Substitutions in a minibinder for adenylosuccinate lyase

The surface this binder covers on adenylosuccinate lyase from Avrilella dinanensis is a run of helices and loops, where hydrophobic patches lie among positively charged side chains. The binder has 74 residues and forms three helices. All structures and binding effects described here come from computation, and none has been measured.

Target sequence: MNIVENFLLNQLDLRLENRYFARNLILKNEFDSESLVALIDRTSGKQKVHLLCFCDTFSRTHLLYFKNDFQYFIDLAENENHETNKRSLTNMYIGMLKHTHNDLSAEQKQQLTEICFSWLIGESLVATKSNCITCLDLLSEENKWITEELTAIIEQMYPQMTVSFQSRARKILKRKR

Starting binder: DDDEDEELDFAEEYALILLEDDEVDDDELLDAFEDVLDLLKDKMKKNPDDKDAKKKFKKFKKIFQKLYNKFFKK

Here is the predicted structure of the unmutated complex.
Amino acid sequence: MNIVENFLLNQLDLRLENRYFARNLILKNEFDSESLVALIDRTSGKQKVHLLCFCDTFSRTHLLYFKNDFQYFIDLAENENHETNKRSLTNMYIGMLKHTHNDLSAEQKQQLTEICFSWLIGESLVATKSNCITCLDLLSEENKWITEELTAIIEQMYPQMTVSFQSRARKILKRKR
Amino acid sequence: DDDEDEELDFAEEYALILLEDDEVDDDELLDAFEDVLDLLKDKMKKNPDDKDAKKKFKKFKKIFQKLYNKFFKK
Repeated sequence: MNIVENFLLNQLDLRLENRYFARNLILKNEFDSESLVALIDRTSGKQKVHLLCFCDTFSRTHLLYFKNDFQYFIDLAENENHETNKRSLTNMYIGMLKHTHNDLSAEQKQQLTEICFSWLIGESLVATKSNCITCLDLLSEENKWITEELTAIIEQMYPQMTVSFQSRARKILKRKR
Repeated sequence: DDDEDEELDFAEEYALILLEDDEVDDDELLDAFEDVLDLLKDKMKKNPDDKDAKKKFKKFKKIFQKLYNKFFKK
């Protein structure tokens, strides 16, 4: 097991300085994204939580490191029920939609649309739901059907949601006017 | 249940780490604390005599109110 893999599996945790150390270790050793994805596939539970939280953090500064892996992270949503992982994935999806929108296929954008609506109307916690309406708002720039559906769902949910969700929802609804 | 306690533990740790992050988005920080509060509400609903959950709820609620006032009531 190389030095990067050992750190990622055995020493990586949620601390910010620990995630930054992992990023620097990956960059210094030129550890490729295919190897990182293979590690994620070998993990579950706590290790997977740490790895996906790290991938979220890394993607915010080095999104193109993952340029050949967007499909992998989209596919991860299919059976994901852990709220911390759903939050990490939807944060990555926001980055993809904001910064690499033209590199996503129509099929990938359709998958993201389905994931985000499913988690928005389902049993997700507020951070995931807030990320989902952000993703759907970004997706709606090319698809008026998303605008209509998102607006309707936000208006139905709004009175029952938290103040942080309502703040994001108001920004979205205001821009649609 | 063990899965719900694990989710709460991660949510608590994550929220407290974000509190120390100078570059975190205000909405992301508030969402993280609201997740903790929601999980604690559910835990107290299932066991109203859970003193540890009540203590944690008061702690996180106080921090959340300070953050909310800082970000939205200026």

Each candidate carries substitutions in the binder and is compared with the baseline, the best design up to that point.

1. Q: Glu13, in binder helix 1, rests against target Leu14, and Glu34, in helix 2, against target Thr162. What does Glu13→Arg + Glu34→Tyr do?
A: Predicted affinity falls, and the baseline stays. Arg13 still meets target Leu14, and Tyr34 lies on target Val126 and Thr162, but binder Phe10, Asp35 and Phe64 each lose a contact. The bulkier side chains may unsettle the fit, though neither can be blamed alone.

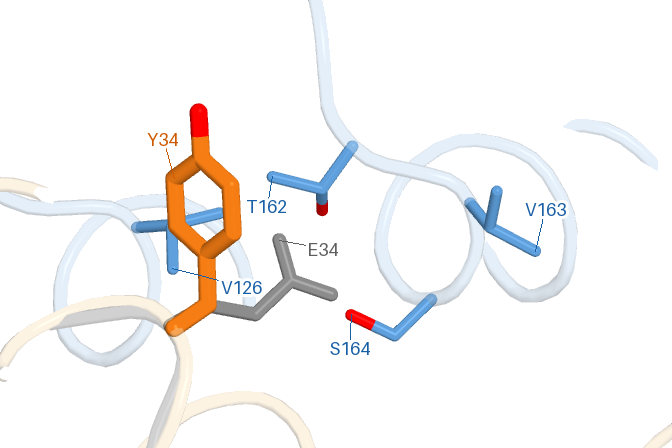
Glu34→Tyr near target Val126 and Thr162, with the old side chain gray, the new one orange and target residues blue. Here and below, any dashes link polar atoms that lie close in one sampled model; a bond that most other predictions lack is treated as absent in the text.

2. Q: Phe10, in helix 1, lies against target Lys46, Val49 and His82. Glu28, in helix 2, forms a salt bridge with target Arg60 but sits near the like charge of target Asp56. How does Phe10→Leu + Glu28→Gln fare?
A: The candidate is far less likely to bind, by the model, and is dropped. It cannot be placed reliably on the target. Glutamine cannot form the salt bridge, which may matter, but the ring at position 10 disappears in the same step.

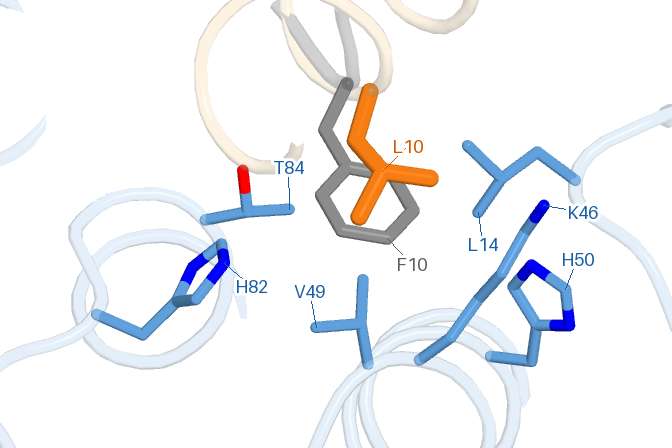
Phe10→Leu near target Lys46, Val49 and His82.

3. Q: Leu30, in helix 2, grazes target Ser164, while Phe72, in helix 3, leans on target Ser167. What follows from Leu30→Ala + Phe72→Tyr?
A: Predicted affinity rises, and this becomes the baseline. Ala30 remains marginal, while Tyr72 spreads across target Val163, Ser164 and Ser167, and binder Asp27 gains a hydrogen bond to that last serine. A ring with a hydroxyl plausibly suits this partly polar patch, although the smaller Ala30 may also contribute.

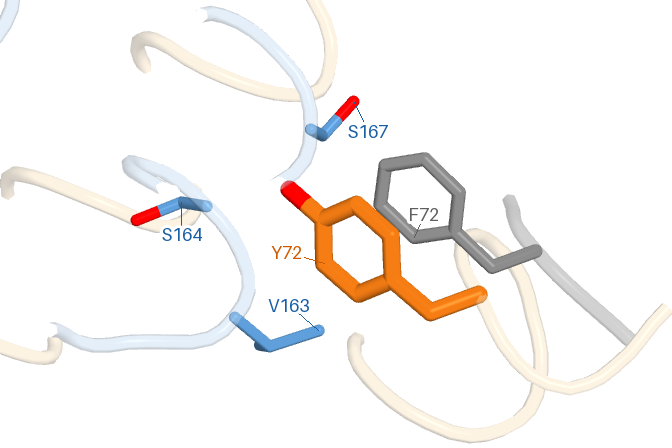
Phe72→Tyr beside target Val163, Ser164 and Ser167.

4. Q: Ile17, in helix 1, touches target Leu14, and the terminal Lys74 has no lasting contact. What is the effect of Ile17→Tyr + Lys74→Leu?
A: Predicted affinity falls steeply, so the baseline holds. The binder sits differently, with Tyr17 against target Leu14, Arg19 and Cys53, and Leu74 still free. These contacts do not reveal which substitution causes the shift.

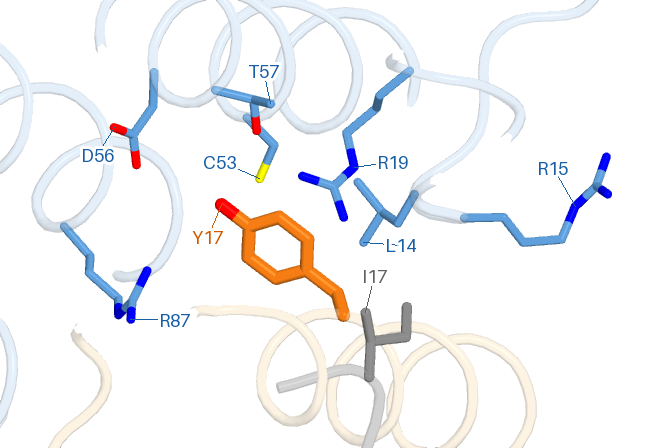
Ile17→Tyr among target Leu14, Arg19 and Cys53.

5. Q: Glu7, in helix 1, touches target His82 and Glu83 and hydrogen-bonds to the latter's backbone. Tyr72 covers target Val163, Ser164 and Ser167. How does Glu7→Arg + Tyr72→Pro compare?
A: By the model, binding is much less likely, and neither substitution is kept. Arg7 finds no regular partner, Pro72 only brushes target Arg170, and binder Asp27 loses its hydrogen bond to target Ser167. Giving up contacts at both ends of the binder probably explains the fall, and proline may also disturb helix 3.

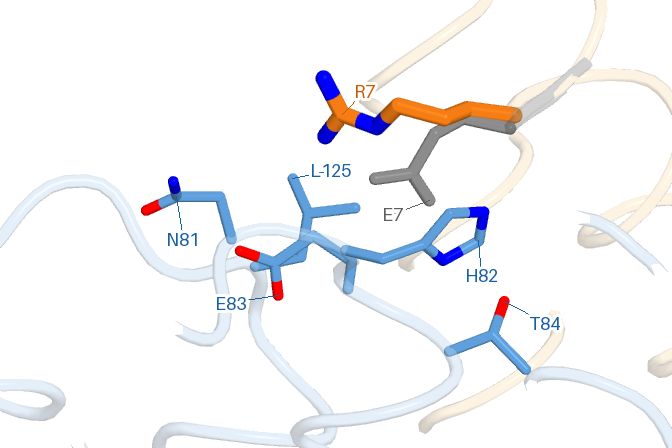
Glu7→Arg near target His82 and Glu83.

6. Q: Tyr14, in helix 1, rests on target Cys53 and Arg87. Asp35, in helix 2, pairs with that arginine, touches target Leu125 and hydrogen-bonds to the backbone of target Val126 and Ala127. What happens with Tyr14→Gln + Asp35→Val?
A: Predicted affinity drops sharply, leaving the baseline in place. No trustworthy binding arrangement emerges. Valine's side chain cannot hydrogen-bond, and glutamine offers less hydrophobic surface than tyrosine, so either could be responsible.

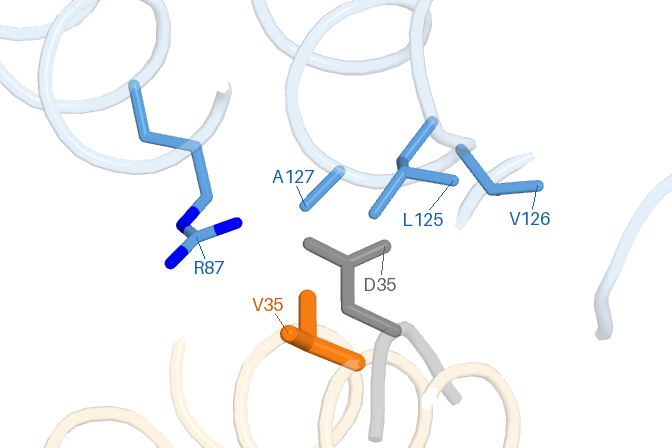
Asp35→Val near target Arg87, Leu125, Val126 and Ala127.

7. Q: Ile17 contacts target Leu14. Asp31, in helix 2, touches target Ala127, hydrogen-bonds to Ser130 and Ser164, and forms a salt bridge with Arg168. Where does Ile17→Tyr + Asp31→Ala lead?
A: The design is more likely to bind, by the model, and both substitutions enter the baseline. Tyr17 lies along target Leu14 and Arg15, and Ala31 keeps the contact with target Ala127. Binder Asp27 now pairs with target Arg168, and binder Glu34 gains hydrogen bonds to target Thr162 and the Val163 backbone, although binder Asp35 loses its salt bridge. Neighbors seem to compensate for the missing aspartate. Tyr17 also appears in candidate 4, so its value may depend on context, and the credit here belongs to the pair.

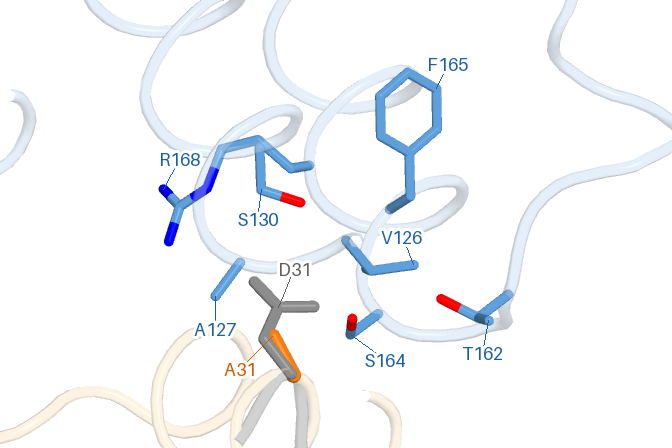
Asp31→Ala among target Ala127, Ser130, Ser164 and Arg168.

8. Q: Glu20, in helix 1, skims target Leu16, and Asp22, in the following loop, has no regular partner. What comes of Glu20→Asn + Asp22→Pro?
A: Predicted affinity is essentially unchanged, and the baseline stays. Asn20 still skims target Leu16, and Pro22 lightly meets target Leu16 and Tyr20. Both positions are probably too peripheral to matter much.

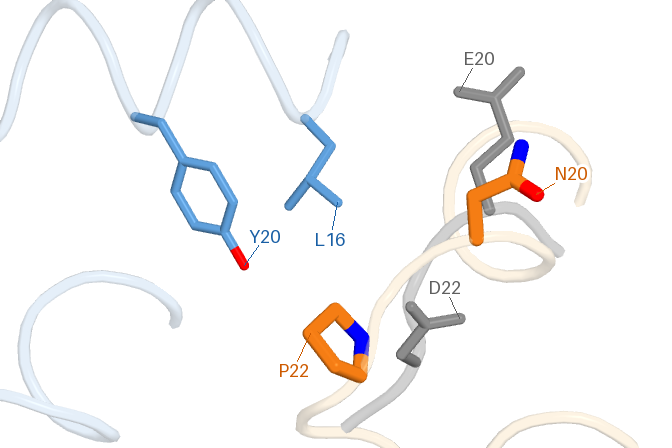
Glu20→Asn + Asp22→Pro near target Leu16 and Tyr20.

9. Q: Glu23, in the same loop, makes no sustained contact, while Ala31 sits against target Ala127. How does Glu23→Lys + Ala31→Pro turn out?
A: A large fall in predicted affinity rules it out. Lys23 stays free, and Pro31 presses against target Val126, Ala127 and Ser164. Binder Asp25 loses a salt bridge with target Arg168, and binder Asp27 its hydrogen bond to target Ser167. Proline may distort helix 2, and added positive charge may suit this basic region poorly.

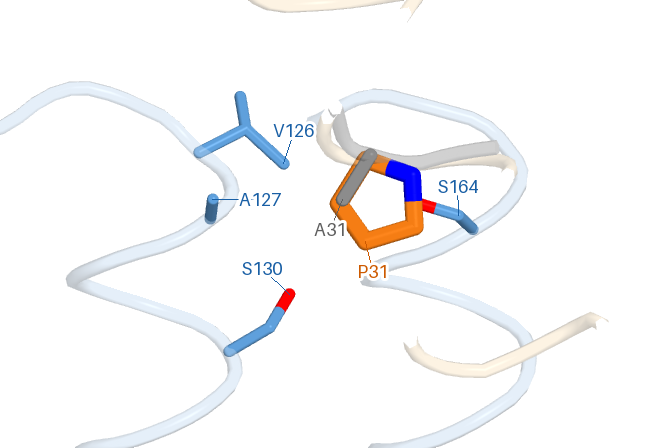
Ala31→Pro beside target Val126, Ala127 and Ser164.

10. Q: Glu13 touches target Leu14, and Ala31 touches target Ala127. What does the model make of Glu13→Leu + Ala31→Gly?
A: Binding is about as likely as before, by the model, so nothing is adopted. Leu13 only grazes target Leu14, and Gly31 has faint contact with target Val126, Ala127 and Ser164. Neither original side chain appears essential.

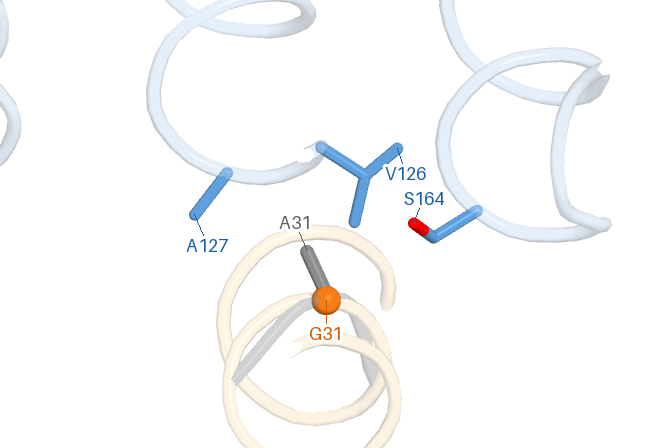
Ala31→Gly near target Val126, Ala127 and Ser164.

11. Q: Glu34 hydrogen-bonds to target Thr162 and Ser164 and to the backbone of Val163 and Ser164. Tyr72 lies over target Val163, Ser164 and Ser167. What results from Glu34→Ile + Tyr72→Ser?
A: Predicted affinity falls a long way, and the candidate is set aside. Ile34 touches target Val126 and Thr162 without hydrogen bonds, Ser72 loses hold of the target, and binder Asp27 lets go of target Ser167. The likely cause is that one patch loses polar anchoring and aromatic cover together.

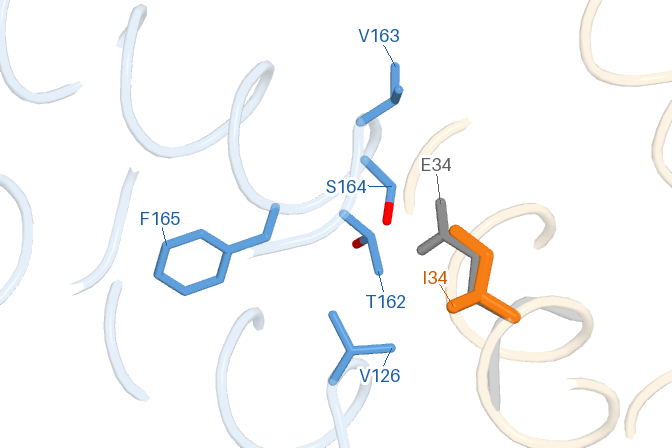
Glu34→Ile near target Val126, Thr162, Val163 and Ser164.

12. Q: Tyr17 lies along target Leu14 and Arg15. Asp35 touches target Leu125 and hydrogen-bonds to the backbone of Val126 and Ala127. What is the outcome of Tyr17→Thr + Asp35→Ser?
A: Predicted affinity holds level, and the baseline is retained. Thr17 hydrogen-bonds to target Arg19, while Ser35 keeps the target Leu125 contact and the bond to the Ala127 backbone. Unlike valine, serine can still hydrogen-bond, which may matter more here than charge.

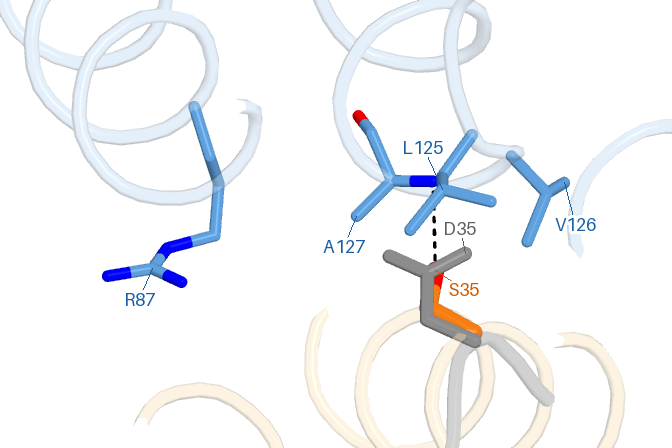
Asp35→Ser beside target Leu125, Val126 and Ala127.

13. Q: Asp27, in helix 2, hydrogen-bonds to target Ser167 and forms salt bridges with Arg168 and Lys171. Glu28 pairs with target Arg60. How does Asp27→Leu + Glu28→Gln do?
A: This design is far less likely to bind, by the model, and goes no further. Its position on the target is unresolved. Removing neighboring acids that face basic residues probably costs electrostatic attraction. Gln28 also features in candidate 2, which casts suspicion on it without isolating it.

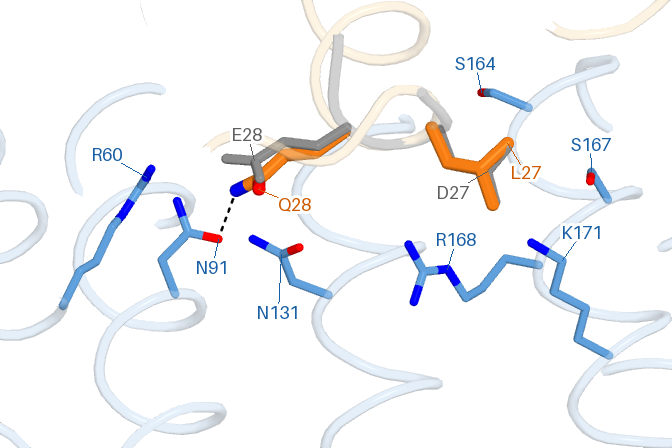
Asp27→Leu + Glu28→Gln near target Arg60, Ser167, Arg168 and Lys171.

14. Q: Ala11, in helix 1, brushes target Thr84, and Asp27 engages target Ser167, Arg168 and Lys171. What about Ala11→Glu + Asp27→Gln?
A: Predicted affinity falls, and the baseline stands. Glu11 gains a hydrogen bond to target Thr84 and a salt bridge with Arg87, but Gln27 merely skims target Ser164 and Arg168. The new bonds apparently do not make up for those of Asp27.

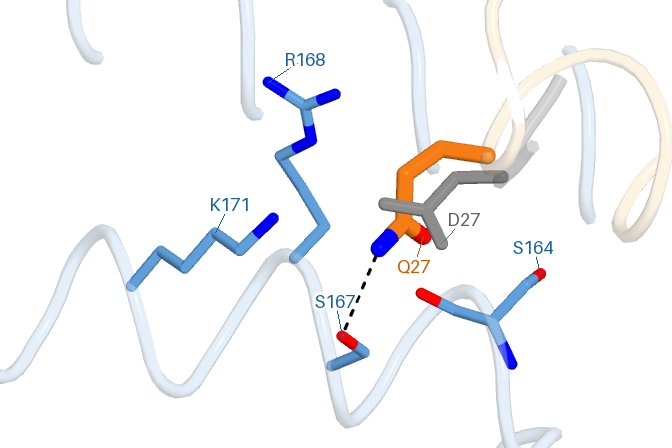
Asp27→Gln near target Ser164, Ser167, Arg168 and Lys171.

15. Q: Phe10 nestles among target Lys46, Val49, His82 and Thr84, and Glu13 meets target Leu14. What does Phe10→Ile + Glu13→Ala bring?
A: The model finds binding about equally likely, and the baseline remains. Ile10 keeps target Val49 and Thr84, while Ala13 hardly reaches target Leu14. A smaller hydrophobic side chain seems sufficient at position 10.

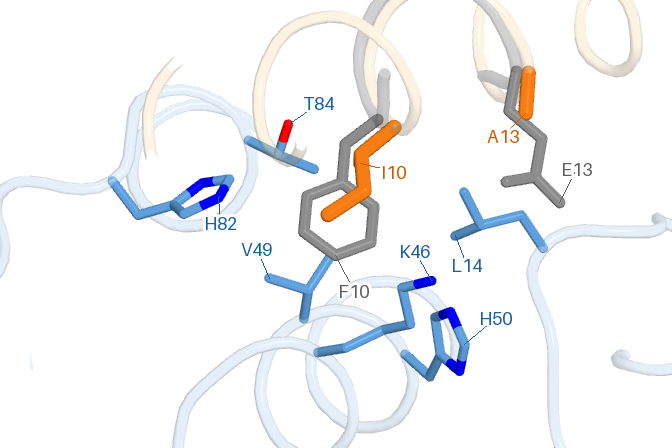
Phe10→Ile + Glu13→Ala near target Leu14, Val49 and Thr84.

16. Q: Phe10 contacts target Lys46, Val49, His82 and Thr84, and Tyr14 contacts target Cys53 and Arg87. How does Phe10→Leu + Tyr14→Met fare?
A: There is no real change in predicted affinity, so neither is carried forward. Leu10 touches target Lys46 and Val49, Met14 reaches target Leu14, Cys53 and Arg87, and binder Glu28 gains a salt bridge with that arginine. Hydrophobic character may count for more than the rings. Leucine's acceptability here points further toward Gln28 as the trouble in candidate 2.

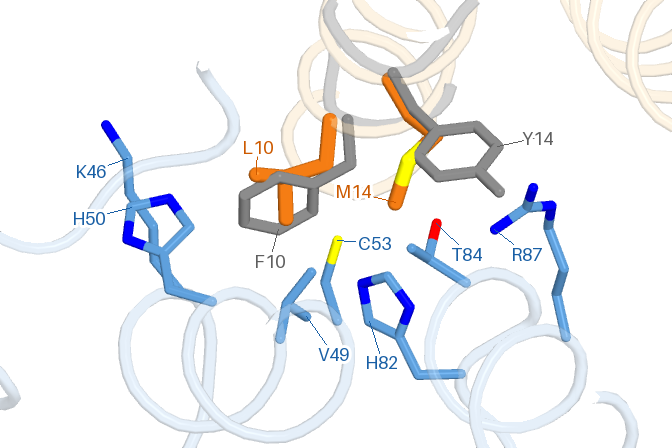
Phe10→Leu + Tyr14→Met near target Lys46, Val49, Cys53 and Arg87.

17. Q: Asp25, in the loop before helix 2, forms a salt bridge with target Arg168, and Ala31 meets target Ala127. What follows from Asp25→Thr + Ala31→Ser?
A: Predicted affinity stays about the same, as does the baseline. Ser31 preserves the contact with target Ala127, Thr25 disengages, and binder Asp27 also loses its salt bridge with target Arg168. Pairing with this arginine appears dispensable.

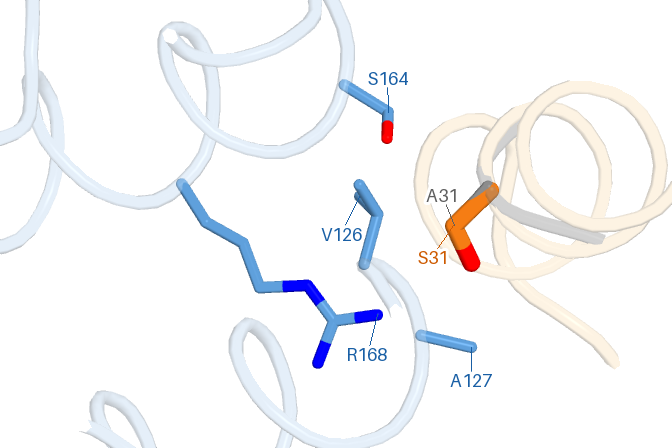
Ala31→Ser near target Ala127 and Arg168.

18. Q: Glu6, in helix 1, lightly touches target Gly45, Lys46 and His82, while Tyr72 covers target Val163, Ser164 and Ser167. What is the effect of Glu6→Tyr + Tyr72→Ser?
A: The candidate is less likely to bind, by the model, and is not kept. Tyr6 settles against target Gly45 and Lys46, and binder Glu7 gains hydrogen bonds, but Ser72 again has no lasting contact. Losing the ring at position 72 probably outweighs those gains.

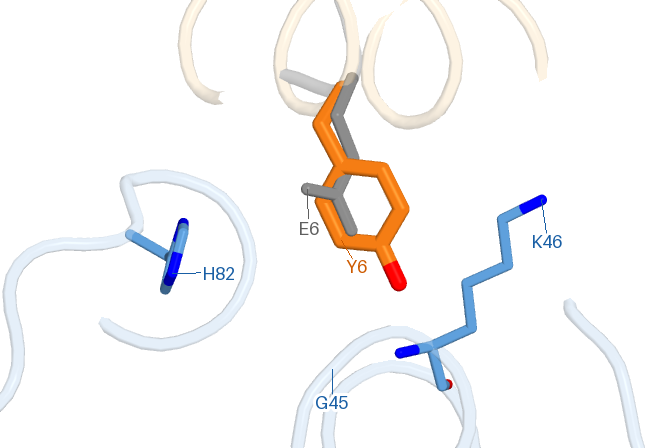
Glu6→Tyr beside target Gly45, Lys46 and His82.

The best design overall is candidate 7, which carries Ile17→Tyr + Leu30→Ala + Asp31→Ala + Phe72→Tyr. Its predicted affinity is far above that of the start, and its interface is modelled with confidence.

Final binder: DDDEDEELDFAEEYALYLLEDDEVDDDELAAAFEDVLDLLKDKMKKNPDDKDAKKKFKKFKKIFQKLYNKFYKK

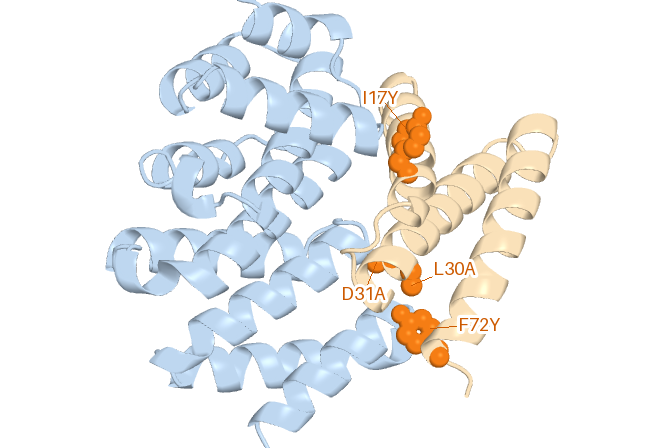
The final complex, with the target pale blue, the binder pale orange and the side chains that differ from the start as orange spheres.

What does this target want from a binder? Because the substitutions come in pairs, each preference is an inference. The predictions favor acids at binder positions 27 and 28, facing target Lys171, Arg168 and Arg60. They favor hydrogen-bonding side chains at 34 and 35: glutamate for the target's Thr162 to Ser164 stretch, and aspartate or serine for the backbone at target Ala127. At position 72 they favor an aromatic ring, with tyrosine covering target Val163, Ser164 and Ser167.

Along helix 1, the predictions favor hydrophobic side chains at 10 and 14, against target Val49 and Cys53, though these need not be aromatic. Position 17 accepts tyrosine or threonine in the right context, and position 31 suits alanine, glycine or serine. Binder positions 20, 22 and 25 look forgiving.

The predictions argue against proline at 31 or 72, neutralizing 27 or 28, replacing the polar groups at 34 or 35 with hydrophobic bulk, and shrinking 72 to serine. New contacts elsewhere do not rescue the candidates that give up Asp27 or Tyr72.